# Binding a strand edge and loop on a lipase PLAT domain

How can one small protein satisfy the backbone of an exposed strand, cover a hydrophobic loop and accommodate nearby positive charges? That is the problem posed by this site on the PLAT domain of pig pancreatic lipase-related protein 2. All structures and binding effects described here are computed, not measured.

Target sequence: WRYRVSVTLAGKRNVHGYIRIALYGSNANSKQYNIFKGSLQPNARYTHDIDVDLNVGKVQKVKFLWYNHIIDLFHPELGASQVMVQSGEDKTEHKFCGSDTVRENILQTLNPC

Starting 63-residue minibinder: SPRFDSNAEFVEWILRTYSRAELERLLADLEAAGDDATFVYIGDDGRVFEITIEQLRAHLAAQ

The binder's first strand pairs with the target, joining T38 and V40 to the backbone of target L107 and N105. F4, W13, Y18, F39 and Y41 gather around target loop residues I70, I71 and L73, while D29 and D36 form salt bridges with target R103 and K63.

Each round alters the parent sequence, meaning the best design so far. Residues belong to the binder unless labelled as the target's.

## The first strand and its surroundings

Round 1. What does F39Y do in the first strand?

Result: Predicted affinity increases greatly, and F39Y enters the parent sequence. Phenylalanine lies against target I71, L73 and N105, and tyrosine keeps the latter two. The contacts do not explain the gain, though a hydroxyl-bearing ring may suit this partly polar spot.

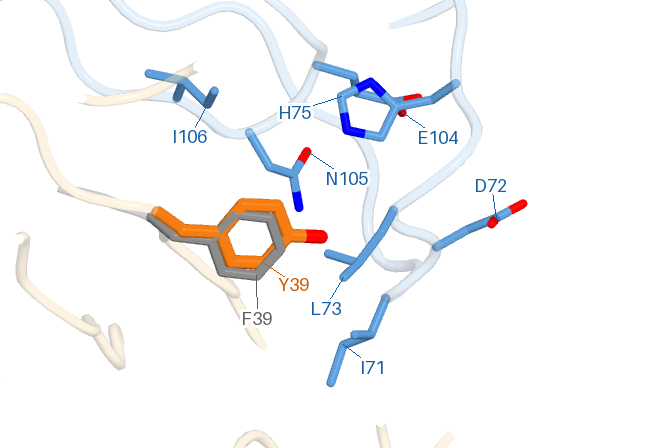
F39Y beside target I71, L73 and N105, with the old side chain gray, the new one orange and target residues blue. The close-ups each come from a single predicted structure, whose polar contacts are dashed; the discussion ignores those that don't recur across predictions.

Round 2. What happens when Y39H accompanies W13M in the first helix?

Result: The pair is predicted to be strongly deleterious and is discarded. The variant cannot be placed reliably on the target. Both replacements remove large rings, which may undo the packing of W13 on target I71 and of Y39 on target L73 and N105.

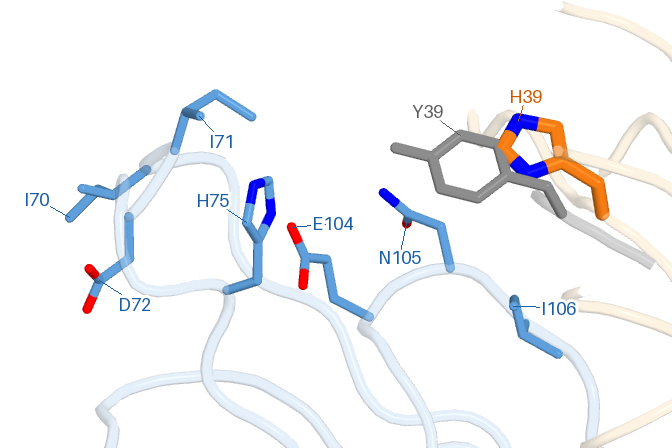
Y39H among target I70, I71 and N105.

Round 3. How does V40M fare with E50V in the second strand?

Result: Predicted affinity decreases sharply, so the parent sequence stands. Methionine retains valine's contact with target L65 and reaches target Q32, while position 50 loses a glancing contact with target L107. Either replacement could be responsible.

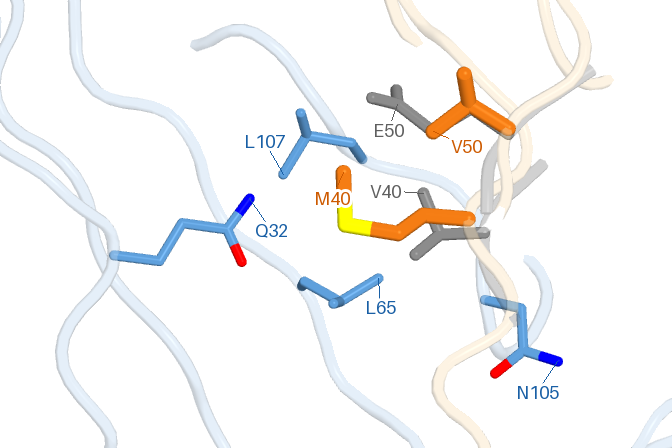
V40M and E50V with target Q32, L65, N105 and L107.

Round 4. What about V40T alone?

Result: It is predicted to weaken binding greatly and is dropped. Threonine still meets target L65 and pairs with the backbone of target N105, although another hydrogen bond to that residue disappears. Since threonine and valine are similar in shape, the likely cost is a hydroxyl placed against leucine.

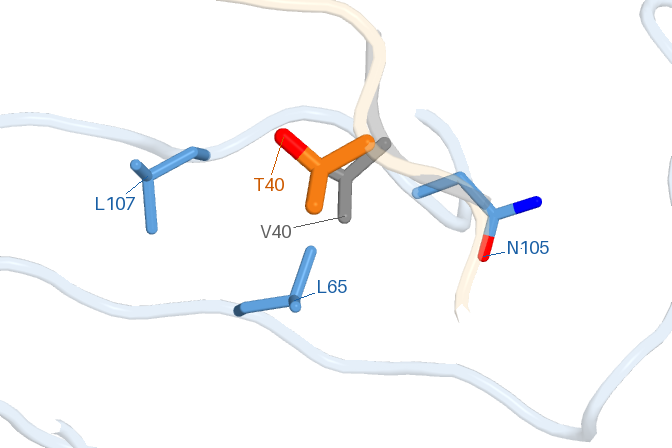
V40T beside target L65, N105 and L107.

Round 5. What follows from Y39I plus L30P in the second helix?

Result: The variant is predicted to bind far more weakly and is set aside. In the parent sequence, L30 rests on target I106 and Y39 on target L73 and N105, but no dependable complex emerges here. Proline may disrupt the helix, and isoleucine cannot supply a flat ring.

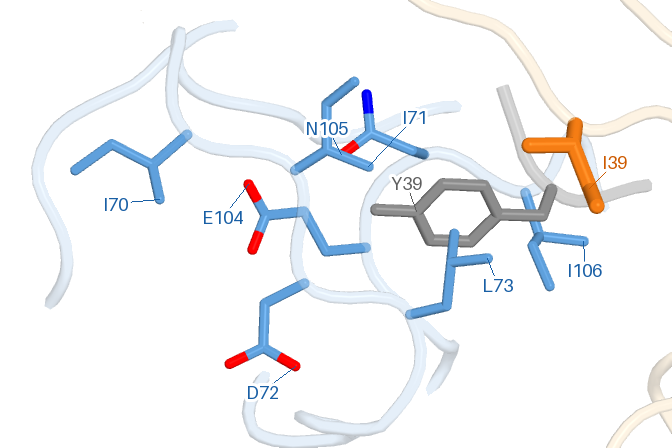
Y39I near target I71, L73 and N105.

Round 6. How does V40W behave alongside E22W in the second helix?

Result: Predicted affinity falls steeply, and neither is kept. The original residues touch target L65 and F74, respectively, whereas the variant's position is uncertain. Tryptophan at 40 may be too bulky for the strand pairing, but its effect is not isolated.

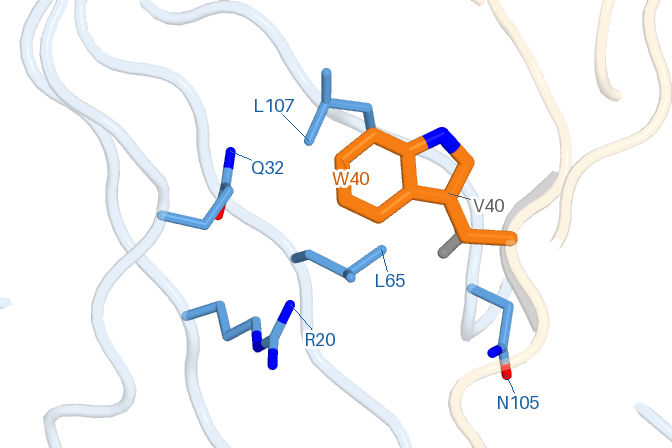
V40W with target R20, Q32, L65 and L107.

## The second strand, helices and connecting loops

Round 7. What do V48Q in the second strand and T52S in the following loop do?

Result: They are predicted to strengthen binding, and both join the parent sequence. Valine only grazes target R20, whereas the longer, polar glutamine hydrogen-bonds to it. Position 52 has no persistent target contact either way, although it could still contribute.

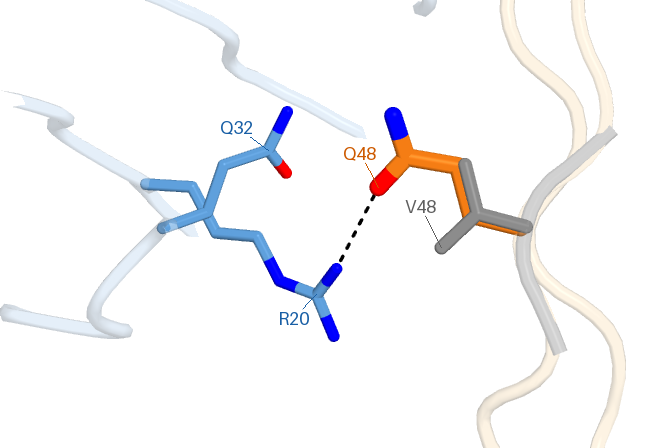
V48Q beside target R20 and Q32.

Round 8. What is the effect of I14V in the first helix with Y18G in the next loop?

Result: The pair is predicted to weaken binding and is not retained. Position 14 loses its faint contact with target I71, and glycine gives up tyrosine's packing on target I71 and L73. F4, L26 and Y41 also lose contacts with that loop, suggesting a wider loosening.

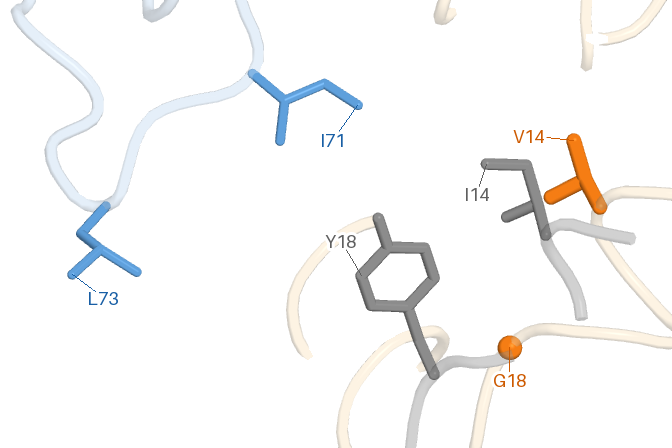
Y18G and I14V with target I71 and L73.

Round 9. How do D29S in the second helix and D36E in the adjoining loop fare?

Result: Predicted affinity decreases greatly, and both aspartates stay. E36 preserves the links to target K63 and T109 and adds a salt bridge to target K61. Serine, however, forfeits the bridge to target R103, a plausible source of the loss.

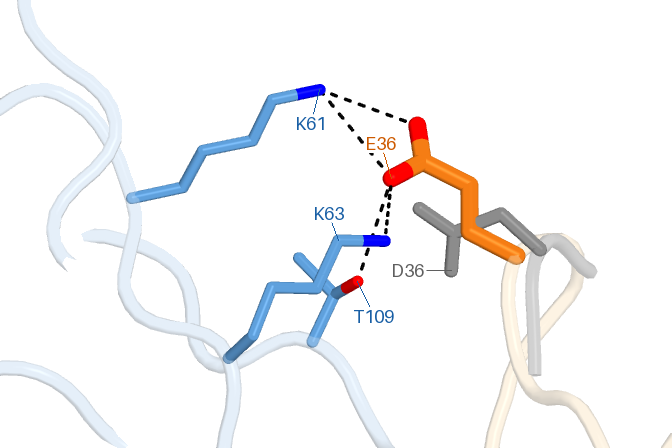
D36E with target K61, K63 and T109.

Round 10. What comes of R25M in the second helix with T38K in the first strand?

Result: The variant is predicted to bind more weakly and is discarded. Position 25 still meets target F74, and position 38 still pairs with target L107. V40 loses a hydrogen bond to target N105 while Y39 gains one, leaving the cause unclear.

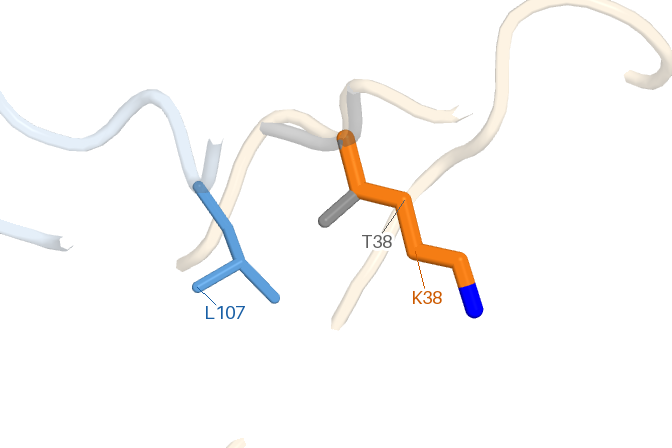
T38K beside target L107.

Round 11. What happens when Y18G is combined with V40A?

Result: The variant is predicted to bind more tightly and becomes the parent sequence. Alanine loses target L107 but keeps target L65 and the backbone pairing, and I42 now also reaches target L65. Glycine surrenders most of tyrosine's loop contact. E22 gains packing on target L73 as L26 and Y39 lose it, and Y39 hydrogen-bonds to target N105. The smaller residues may together let the interface settle differently.

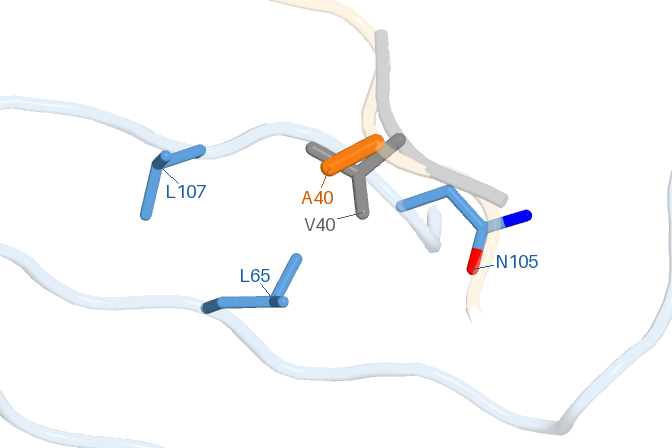
V40A with target L65, N105 and L107.

## The rim and the residues behind it

Round 12. What does reversing the loop replacement, S52T, do?

Result: It is predicted to be deleterious, so serine stays. Neither residue holds a target contact, though D29 loses its packing against target R103. The extra methyl group may act indirectly through the loop's shape.

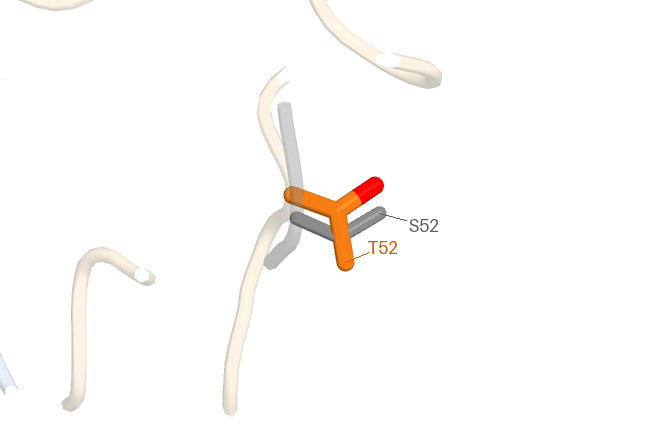
S52T, with no target residue near enough to be drawn.

Round 13. How does I14V fare with L60I in the third helix?

Result: Predicted affinity drops sharply, and the pair is rejected. Position 14 stops brushing target I71, while position 60 has no lasting target contact before or after. Altered packing within the binder is a possible cause.

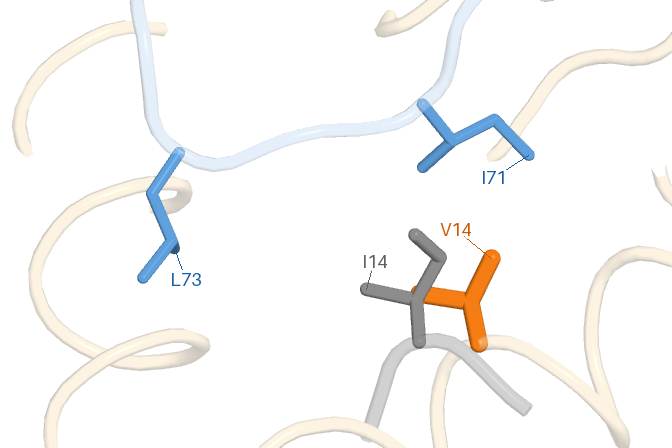
I14V near target I71 and L73.

Round 14. What about I14V together with S52T?

Result: The pair is predicted to weaken binding greatly and is dropped. Besides the light contact at position 14, the Y39 hydrogen bond to target N105 disappears, as does the packing of Y41 on target H69 and I42 on target L65. A40 gains a hydrogen bond to target N105, apparently without compensating.

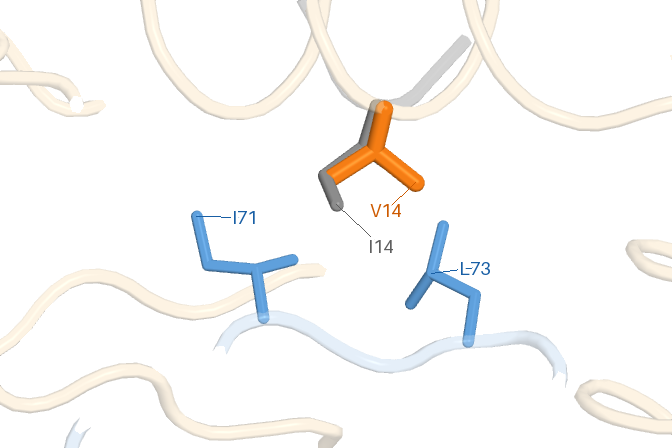
I14V with target I71 and L73.

Round 15. What if I14V is paired with R3E in the N-terminal loop?

Result: This variant is predicted to bind much more weakly and is not kept. Position 3 has no stable target contact with either charge. Position 14 again leaves target I71, and D29 loses packing on target R103.

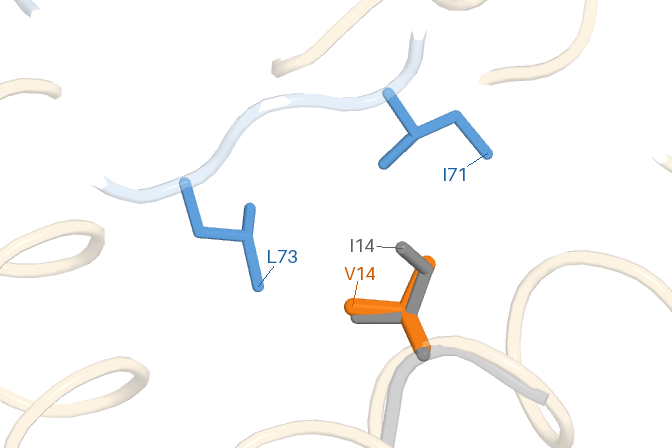
I14V alongside target I71 and L73.

Round 16. What does I14V do by itself?

Result: It is predicted to be strongly deleterious, so isoleucine remains. The marginal contact with target I71 goes, and Y41 and I42 stop packing on target H69, although Y39 gains a hydrogen bond to the backbone of target D72. Isoleucine's extra carbon may support the fold behind the interface. This replacement alone could account for the losses in rounds 13 to 15.

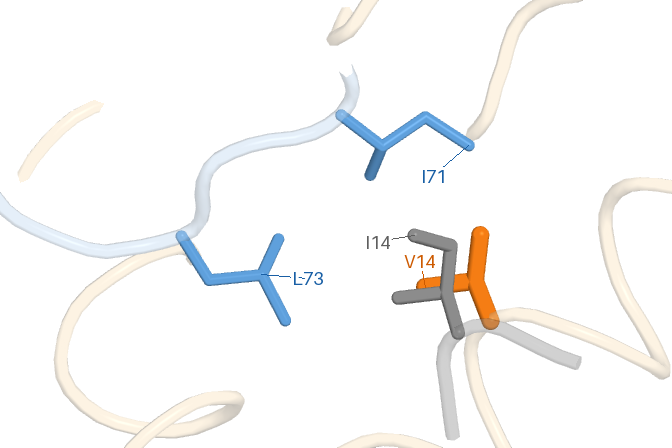
I14V shown with target residues I71 and L73.

## Contacts with the target's loops

Round 17. How do E22I in the second helix and Y41W in the first strand fare?

Result: Predicted affinity decreases, and the parent sequence is unchanged. Isoleucine keeps the contacts with target L73 and F74. Tryptophan keeps those with target H69, I70 and I71 and adds a hydrogen bond to the backbone of target H69. These contacts do not explain the decline.

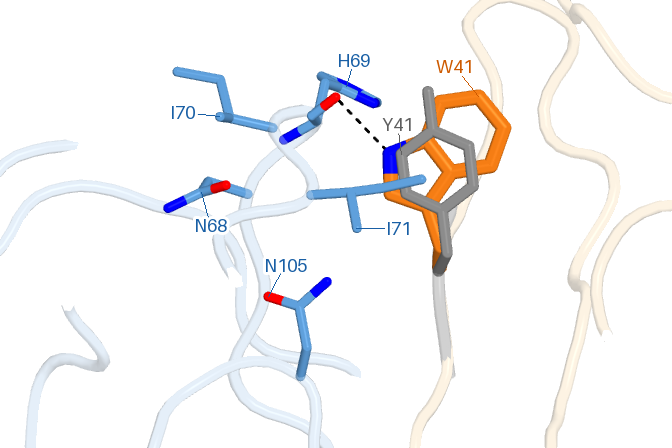
Y41W beside target H69, I70 and I71.

Round 18. What do D29E and A33D do in the second helix?

Result: They are predicted to weaken binding greatly and are discarded. No trustworthy bound arrangement is found. Glutamate may fit the salt bridge to target R103 poorly, or aspartate may bring unwelcome charge and bulk where alanine skims target S99, I106 and Q108.

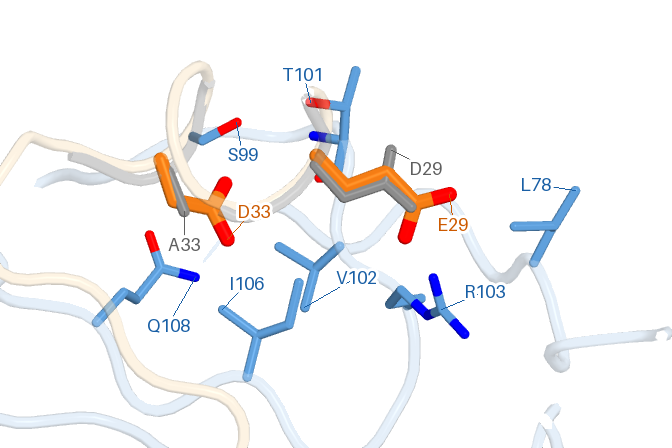
D29E and A33D, overlaid on the parent's bound position, near target S99, R103, I106 and Q108.

Round 19. What follows from F4L in the N-terminal loop and G43H in the first strand?

Result: The variant is predicted to bind more weakly and is set aside. Leucine loses phenylalanine's contact with target I71, which P2 now touches. Histidine preserves the backbone hydrogen bond to target H69. R25 gains a salt bridge to target E77, but Q48 loses its bond to target R20 and D29 its packing on target R103, so the cost may be spread across the site.

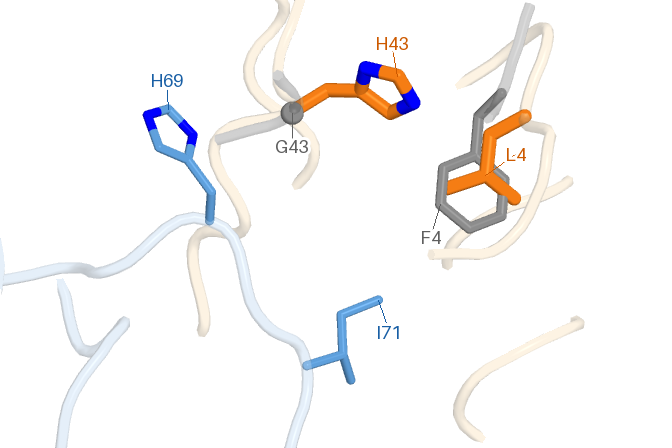
G43H and F4L with target H69 and I71.

## The whole interface

The best design comes from round 11. It carries Y18G, F39Y, V40A, V48Q and T52S and is predicted to bind far more tightly than the starting design.

Final sequence: SPRFDSNAEFVEWILRTGSRAELERLLADLEAAGDDATYAYIGDDGRQFEISIEQLRAHLAAQ

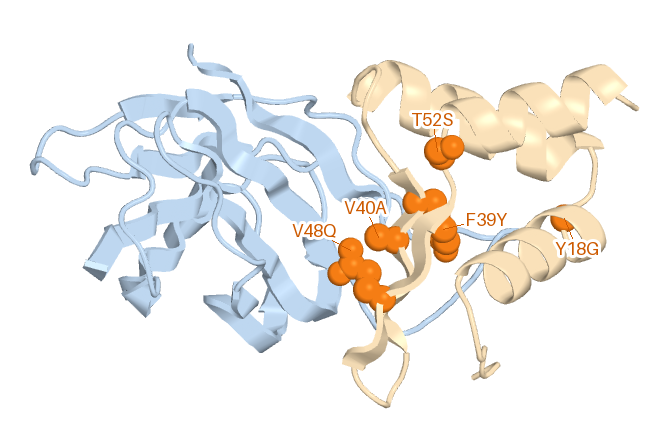
The final complex, with the target pale blue, the binder pale orange and side chains that differ from the start as orange spheres.

The predictions favor a binder strand at positions 38 to 43 whose backbone bonds to target L107, N105 and H69. Tyrosine is preferred at 39, and position 40 appears to need a small nonpolar residue against target L65. Aromatic F4, W13 and Y41 cover target I71, L30 meets target I106, and I42 lies against target L65 and Y67.

Around this center, the favored design uses aspartates at 29 and 36 for target R103 and K63, and glutamine at 48 for target R20. Isoleucine at 14 and serine at 52 are preferred despite little or no target contact. Glycine at 18 has support only in combination with alanine at 40.

The predictions argue most directly against valine at 14 and threonine at 40 or 52. Evidence from paired replacements also cautions against bulky residues at 40, histidine or isoleucine at 39, proline at 30 and replacing D29.